Mutating an antibody Fv against a Rhodovulum DUF3168 domain-containing protein

The target was a DUF3168 domain-containing protein from Rhodovulum: MFASKAIRHAIADLLEAAEISVDTPAGRLPVTILRSPPSGGWVKDDALPGIYMYLRREEIRPASMTRSARTITMDLILEARGADAEDQLDDMQRAVERSIAASANLGGLVMEIRPVDAEIHLERGSVIFGARRLSWSVRVEVPRADPSL

The starting Fv, numbered sequentially along each chain, was: VH: DVQLQESGPSLVKPSQTLSLTCSVTGDAITSNIWSWIRKFPGNRLEYMGYVNFSGSTKYNPSLKSRISITRDTSKNQYYLDLNSVTTEDTATYYCANFYQDYWGQGTLVTVSA VL: DIVLTQSPATLSVTPGNSVSLSCRASQSVEMDLHWYQQKSHESPRLLIKYVSFLDSGIPSRFSGSGSGTDFTLSINSVETEDFGMYFCQQRYSYPYTFGGGTKLEIK

Computed backbone of the complex, before any changes:
Amino acid sequence: MFASKAIRHAIADLLEAAEISVDTPAGRLPVTILRSPPSGGWVKDDALPGIYMYLRREEIRPASMTRSARTITMDLILEARGADAEDQLDDMQRAVERSIAASANLGGLVMEIRPVDAEIHLERGSVIFGARRLSWSVRVEVPRADPSL
Amino acid sequence: DVQLQESGPSLVKPSQTLSLTCSVTGDAITSNIWSWIRKFPGNRLEYMGYVNFSGSTKYNPSLKSRISITRDTSKNQYYLDLNSVTTEDTATYYCANFYQDYWGQGTLVTVSA
Amino acid sequence: DIVLTQSPATLSVTPGNSVSLSCRASQSVEMDLHWYQQKSHESPRLLIKYVSFLDSGIPSRFSGSGSGTDFTLSINSVETEDFGMYFCQQRYSYPYTFGGGTKLEIK
């Protein structure tokens, strides 16, 4: 969907420019912003800590006879590893939420963008791995024949 | 309404530092990512760099160690310093927000002996 | 650095006619391509963001299309207020870069 692609790029541009990083015992690490979901389903070790995003759901309602209202659920996936993975994820989530809140609806690209849910996953193996799914509700209105913004 | 306004000298001598101020109203300096962009004679635009929410900066590699962007949250201003200027730095300098839907009016800076 | 090449450099048009301006990227910028207008003695003004999304207050006679490396700004029924410079910009890869511009002038 063309509108969801524009929203993903606008978020990626913002998060890259925010230059999100986390403090670890070994020093400060940059957070990688992946513009596409990882092909293997997981962020590669050399790109951790990392963030990617995808559209999970789109609700479509008529706004008028010629326009539709779209409510998009956009998921941002935060991934980190290490003994301090939970602290890294806390710092990443705070930075993402601050950045999007300050964006003025992605520079007016959307009518509204707000956080709606956070799901937390911590997996223990030979190395601790953590992930969070931050869900955002995004509202746009588009022409019925062309669901572009 | 966000408004941006550049101020500073209109003439700078070669080898000196070009220093400009952008005054921001209608938004807190800590609530956006702020940019400097310049336009050379001949209509070439160059993105110079930004200062982000945390005060971290990223610069165009073409400007390398010559550029510094800083901010003062109490004055709601951010600044451009460009060191060791040459006549090739003659341009109109603009401040803008991150998505570049708001721009200052621009200020022409001439570098001449 | 991603180079954006705009053509033509100058376009002369009679008001009421339609025009298309080209922007070509040296490598894919996907849809992270934006268009600005600059009239004499004014600052750049954002027209179109992310290829085809009009900024607030921009007339519907402006439209944008393309993807990857080839992009077009179209103006349907040019008005006298539309004359000036037009620039494309990419924000896909740092440093962000602008095209060299197209001057739209009255014929």
């Amino acid at each position: 969907m063309f509108a969801s692609k524009a929203i993903r790029h606008a978020i990626a541009d913002l998060l890259e420019a925010a230059e999100i990083s986390v403090d670890t015992p070994a020093g400060r690490l940059p957070v990688t912003i992946l513009r596409s979901p990882p092909s293997g389903g997981w962020v590669k070790d050399d790109a951790l800590p990392g963030i990617y995003m995808y559209l999970r759901r789109e609700e479509i309602r008529p706004a008028s006879m010629t326009r539709s209202a779209r409510t998009i659920t956009m998921d941002l996936i935060l991934e980190a590893r290490g003994a301090d993975a939970e602290d890294q994820l806390d710092d990443m989530q705070r930075a993402v939420e601050r950045s999007i809140a300050a964006s003025a609806n992605l520079g007016g690209l959307v009518m509204e963008i707000r956080p709606v849910d956070a799901e937390i996953h911590l997996e223990r193996g030979s190395v601790i791995f953590g992930a969070r799914r931050l869900s955002w509700s995004v509202r746009v209105e588009v022409p019925r024949a062309d669901p572009s913004l | 309404d966000v408004q941006l306004q550049e101020s500073g000298p209109s003439l700078v001598k070669p080898s000196q530092t070009l220093s400009l101020t952008c005054s921001v109203t209608g938004d807190a300096i800590t609530s956006n990512i702020w940019s400097w962009i310049r336009k050379f004679p001949g209509n070439r635009l160059e993105y110079m760099g930004y200062v982000n929410f945390s005060g971290s900066t990223k610069y165009n590699p073409s400007l390398k160690s010559r550029i510094s962007i800083t901010r003062d949250t109490s004055k709601n201003q951010y600044y451009l310093d460009l060191n060791s200027v040459t006549t090739e730095d003659t341009a109109t300098y603009y401040c803008a927000n991150f998505y570049q839907d708001y721009w200052g009016q621009g200020t022409l800076v001439t570098v001449s002996a | 650095d991603i180079v954006l090449t705009q053509s033509p450099a100058t376009l002369s048009v009679t008001p009421g006619n339609s025009v298309s301006l080209s922007c070509r990227a040296s490598q894919s910028v996907e849809m992270d391509l934006h268009w600005y207008q600059q009239k004499s003695h004014e600052s750049p003004r954002l027209l179109i963001k992310y290829v085809s999304f009009l900024d607030s207050g921009i007339p519907s006679r402006f439209s944008g299309s393309g993807s990857g490396t080839d992009f077009t700004l179209s103006i349907n029924s040019v008005e006298t207020e539309d004359f000036g410079m037009y620039f494309c910009q990419q924000r896909y890869s740092y440093p962000y870069t602008f095209g060299g511009g197209t001057k739209l002038e009255i014929k």

Every structure and outcome described here came from a model's prediction, and none was measured in an experiment.

Step 1. The first mutation was heavy-chain F98W in CDR-H3, where the phenylalanine lay against D13, L14 and A17 on a target helix. The substitution was predicted to reduce affinity sharply, so the starting design remained the template, the best design so far. The variant could not be placed reliably on the target. Probably the larger indole did not fit the space that the phenyl ring had filled.

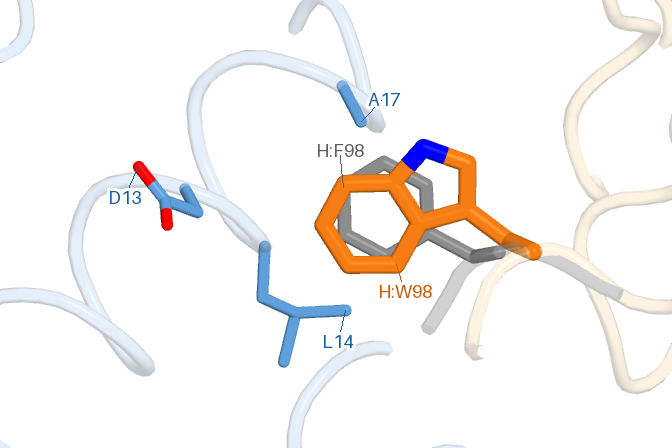
Heavy-chain F98W beside target D13, L14 and A17, with the old side chain in gray, the new one in orange and the target residues in blue. Dashes in these pictures mark polar contacts in a single prediction; the text goes by what most predictions agree on, which may be fewer bonds.

Step 2. Heavy-chain F98Y added a hydroxyl to the same ring facing target D13, L14 and A17. The prediction was that, if tested, it should come out far behind the template. The tyrosine hydrogen-bonded to the backbone of target D13 and still touched D13 and A17, but no longer L14. Together with the tryptophan result, this suggested a snug site with little room for extra atoms, even ones that bring a hydrogen bond.

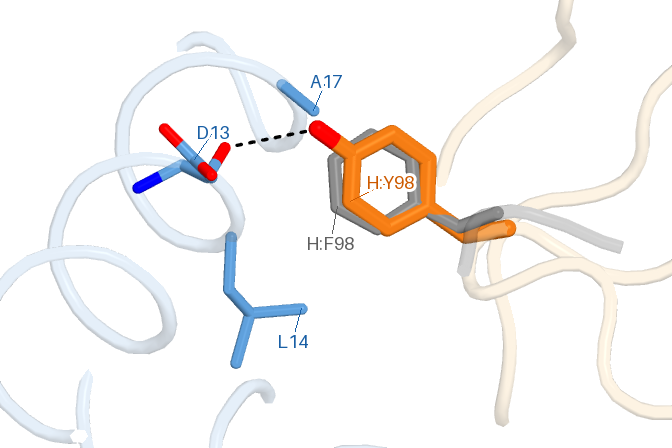
Heavy-chain F98Y with target D13, L14 and A17.

Step 3. Heavy-chain Y99L replaced the neighbouring CDR-H3 tyrosine, which hydrogen-bonded to the backbone of target A10 and rested on the target loop at L106 and G107. Once leucine was introduced, the modelled interaction weakened greatly. No dependable binding arrangement emerged. Leucine is shorter and has no hydroxyl, so it presumably could not bridge the helix and the loop.

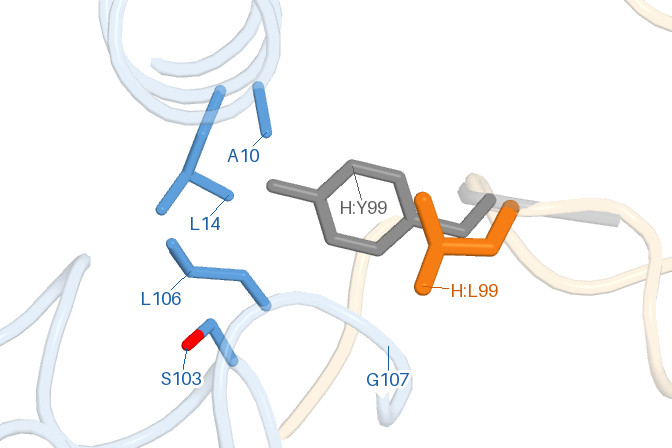
Heavy-chain Y99L overlaid on the template's pose, with target A10, L14, S103, L106 and G107.

Step 4. Light-chain Y50R changed a CDR-L2 tyrosine that sat among target A6, H9, A10 and L109 and hydrogen-bonded to target D13. With this mutation, the Fv was expected to bind much less readily, and its position on the target was uncertain. Arginine could in principle pair with the aspartate, but a flexible, charged side chain was likely a poor substitute for a ring covering a largely nonpolar patch.

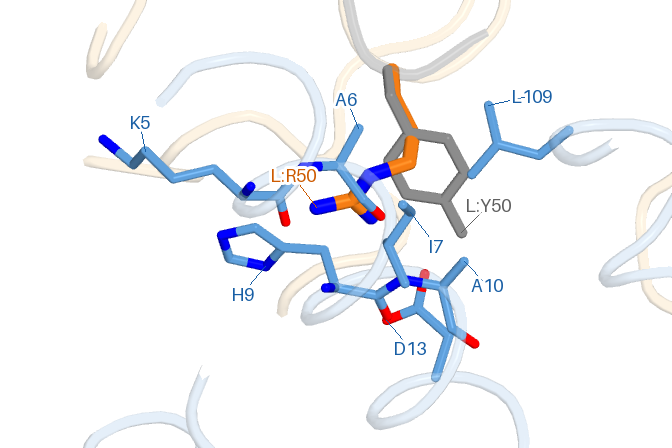
Light-chain Y50R overlaid on the template's pose, near target A6, H9, A10, D13 and L109.

Step 5. Light-chain F53W enlarged a CDR-L2 ring that contacted target F2, A3, A6 and L109. As a result, predicted affinity was lost. The tryptophan kept only target A6 and L109, and light-chain M31 also lost its contact with target A6. The bulkier ring seemed to fit less well against the target's N-terminal end and to disturb the packing nearby.

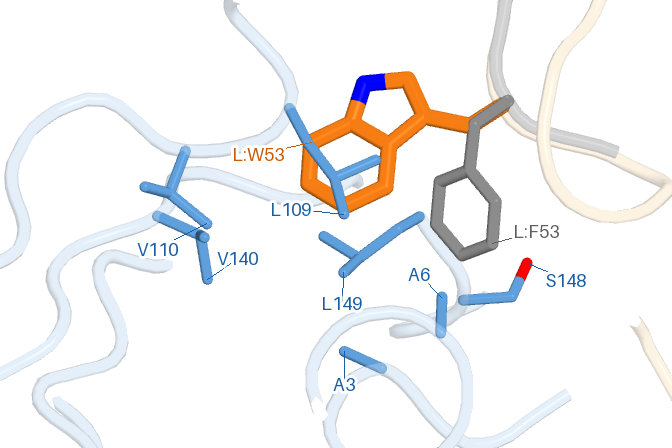
Light-chain F53W with target residues including A3, A6 and L109.

Step 6. Light-chain D32H altered a CDR-L1 aspartate in a mixed electrostatic setting: it formed a salt bridge with target R35 but lay close to the like charge of target D13. In a test, this variant would be expected to trail the template by a wide margin. The histidine touched target H9 and hydrogen-bonded to D13, but the salt bridge was gone. Light-chain E30 also let go of target H9, and heavy-chain Y50 lost its hydrogen bond to target E19, although heavy-chain Y99 gained contact with target L14. The losses apparently outweighed any relief from charge repulsion.

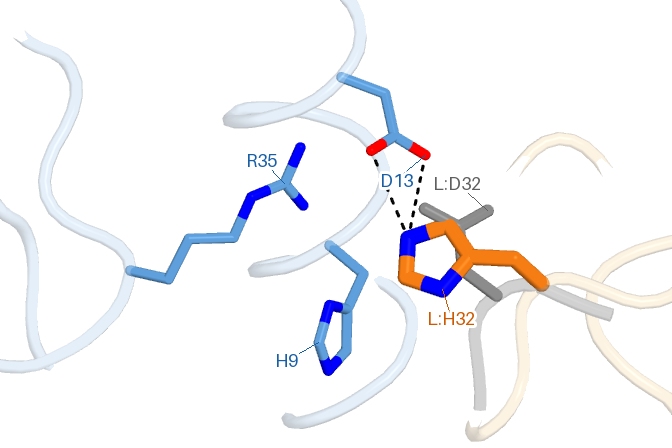
Light-chain D32H with target H9, D13 and R35.

Step 7. Heavy-chain I33A shortened a CDR-H1 side chain that leaned on target A17. The substitution reduced computed affinity severely and left no trustworthy model of the complex. Because the target's alanine offers only a methyl group, the binder probably had to supply the bulk that closed the gap.

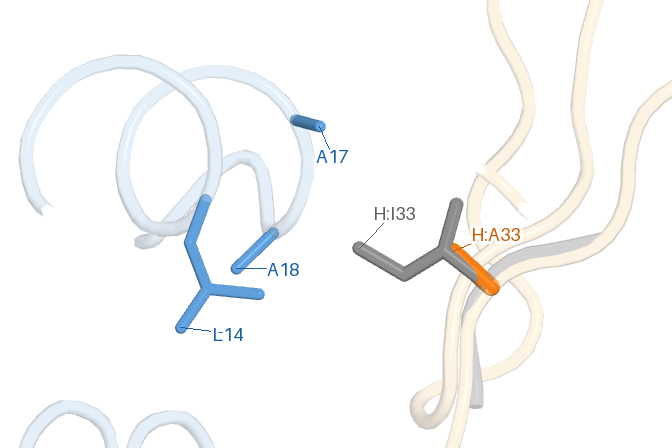
Heavy-chain I33A overlaid on the template's pose, with target L14, A17 and A18.

Step 8. Light-chain K49R exchanged a framework lysine that hydrogen-bonded to the backbone of target G107 and lay along target L109. Once arginine was in place, the predicted interaction weakened. It made the same contacts as the lysine, while elsewhere light-chain E30 lost its hydrogen bond to target H9. That loss may have mattered, but the local contacts did not explain the result.

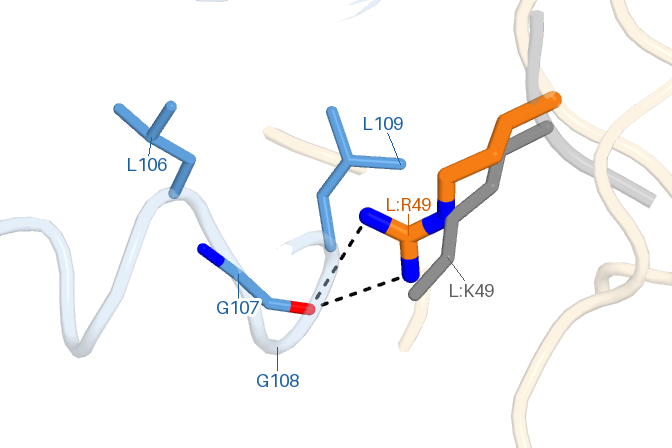
Light-chain K49R beside the target loop from L106 to L109.

Step 9. Light-chain D32N replaced the aspartate near target D13 and R35 with a neutral residue of similar shape. The Fv was now predicted to bind less readily, though the drop was smaller than with histidine. The asparagine hydrogen-bonded to target D13, but the salt bridge disappeared again, as did the hydrogen bond from light-chain E30 to target H9. Both replacements suggested that pairing with target R35 was worth the unfavorable charge next door.

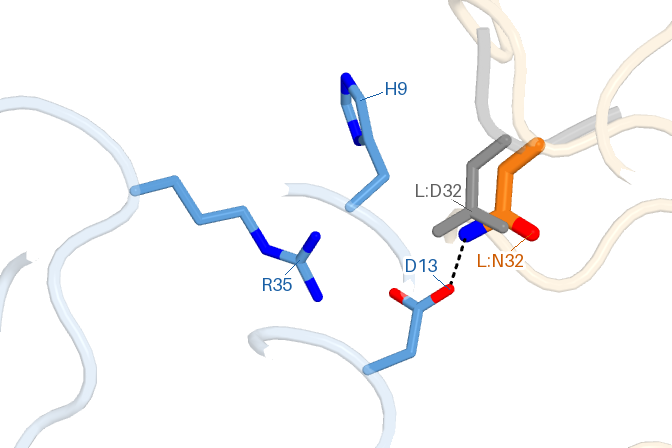
Light-chain D32N with target H9, D13 and R35.

Step 10. Light-chain Y92L changed a CDR-L3 tyrosine that touched target H9 and R35. As a result, predicted affinity was gained, and this variant replaced the starting design as the template. The leucine contacted only target R35, so added contacts could not account for the gain. One possibility was that a smaller aliphatic group sat more comfortably against the arginine's hydrocarbon stem.

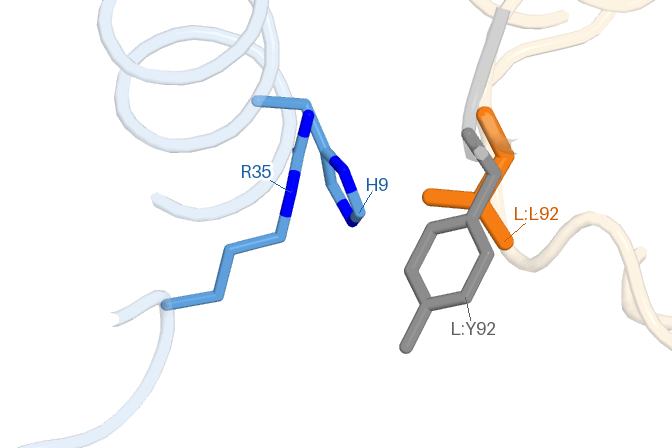
Light-chain Y92L with target H9 and R35.

Step 11. On the template carrying light-chain L92, heavy-chain S56G removed a CDR-H2 side chain that only grazed target E19. If tested, it should fall behind the template, according to the prediction. The glycine made no consistent contact with the target, and light-chain M31 lost contact with target F2. Glycine may have loosened the loop, since so faint a direct contact hardly explained the decline.

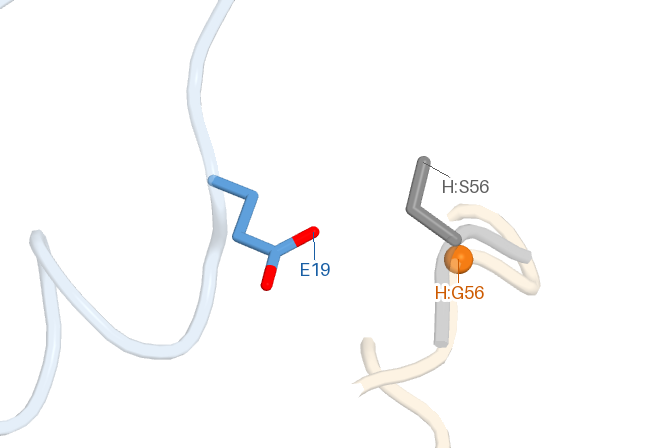
Heavy-chain S56G with target E19.

Step 12. Heavy-chain N52R replaced a CDR-H2 asparagine that hydrogen-bonded to the backbone of target A17 and A18 and nestled against A18. The substitution was predicted to cut affinity drastically. The model settled on no convincing complex. A short amide is well suited to the exposed backbone at a helix end, and arginine was probably too long to reproduce that geometry.

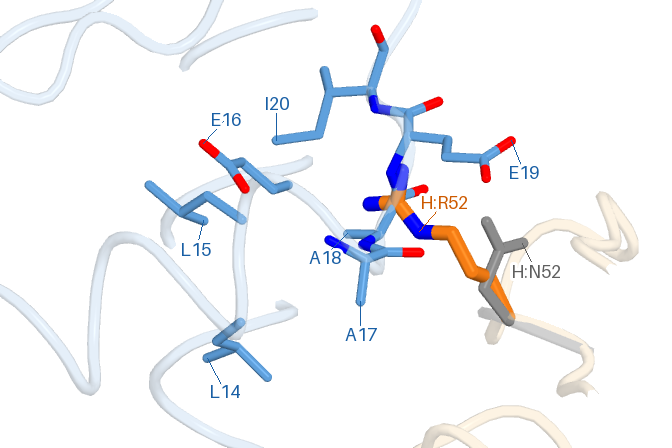
Heavy-chain N52R overlaid on the template's pose, with target residues L14 through I20.

Step 13. Light-chain S52D put a negative charge at a CDR-L2 position that brushed target F2, S148 and L149. With it introduced, the modelled interaction persisted at about the same strength, and the mutation was not kept. The aspartate hydrogen-bonded to the backbone of target M1, and light-chain M31 picked up target H9. At the rim of an interface, a new hydrogen bond may do little more than replace one with water.

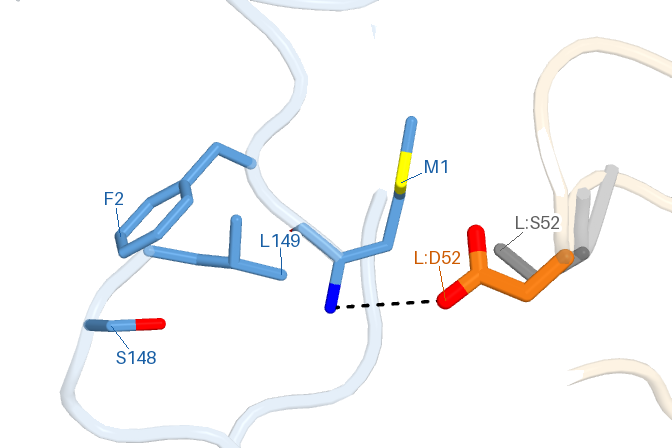
Light-chain S52D with target M1, F2, S148 and L149.

Step 14. Light-chain M31V swapped a CDR-L1 methionine that, in the current template, contacted target F2, K5 and A6. The Fv was now expected to bind more readily, and the mutation joined light-chain Y92L in the template. The valine touched target M1, K5 and H9. The salt bridge from light-chain D32 to target R35, seen at the start but missing from the intervening template, also returned. A compact, branched side chain may have steadied the loop and helped position the adjacent aspartate.

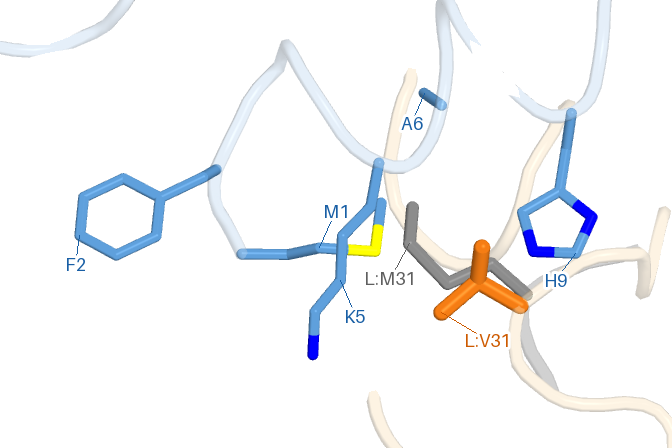
Light-chain M31V with target M1, F2, K5, A6 and H9.

Step 15. Light-chain R91K changed a CDR-L3 arginine that made only marginal contact with target D13 and R35. Predicted affinity was neither appreciably gained nor lost, so the template kept its arginine. The lysine was just as loosely engaged with those residues, while light-chain F53 gained contact with target L149. Either positive side chain seemed acceptable here.

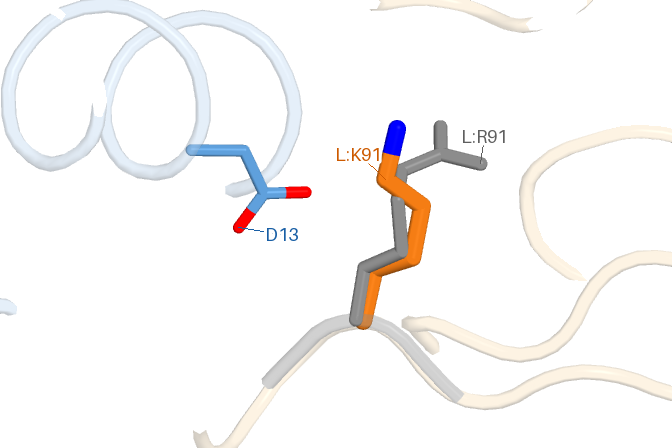
Light-chain R91K with target D13.

The best design overall carried light-chain M31V and Y92L. It was predicted to bind better than the starting Fv, and its interface was modelled with confidence.

Its sequence was: VH: DVQLQESGPSLVKPSQTLSLTCSVTGDAITSNIWSWIRKFPGNRLEYMGYVNFSGSTKYNPSLKSRISITRDTSKNQYYLDLNSVTTEDTATYYCANFYQDYWGQGTLVTVSA VL: DIVLTQSPATLSVTPGNSVSLSCRASQSVEVDLHWYQQKSHESPRLLIKYVSFLDSGIPSRFSGSGSGTDFTLSINSVETEDFGMYFCQQRLSYPYTFGGGTKLEIK

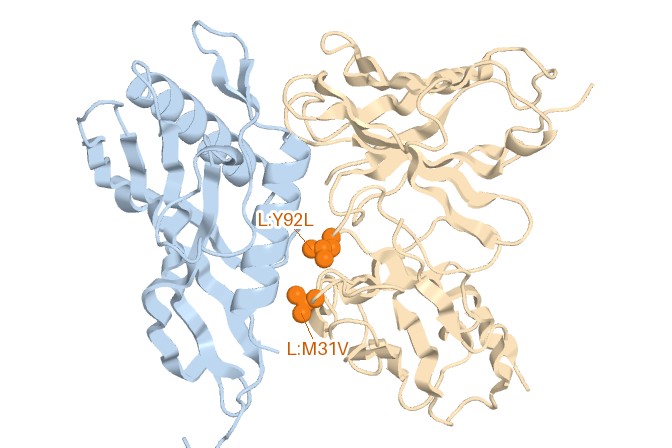
The whole final complex, with the target in pale blue, the binder in pale orange and the side chains of light-chain V31 and L92 as orange spheres.

The predictions favored a binder that fitted closely along the target helix running through A6 to A18. On the heavy chain, that meant phenylalanine at 98, hydrophobic bulk at I33, a tyrosine at 99 reaching from target A10 to the L106 loop, and a short amide at N52 for the backbone at the helix end. Heavy-chain Y50 and F53 also contacted that end, but were never varied.

On the light chain, the predictions favored Y50 and F53 over the patch around target A6 and L109, lysine at 49 beside target G107, and an acidic D32 for target R35. Compact aliphatic residues were preferred at light-chain 31 and 92. The hydrogen bond from light-chain E30 to target H9 vanished in several poorer variants, although no mutation isolated its value. Light-chain 52 and 91 tolerated the changes tried without benefiting from them.

The changes to avoid, by these predictions, were enlarging heavy-chain F98 or light-chain F53, trimming heavy-chain I33 or Y99, neutralizing light-chain D32, putting glycine at heavy-chain 56, and placing arginine at heavy-chain 52 or light-chain 49 or 50. Mutations that offered a new hydrogen bond at the cost of existing packing or the salt bridge were consistently disfavored.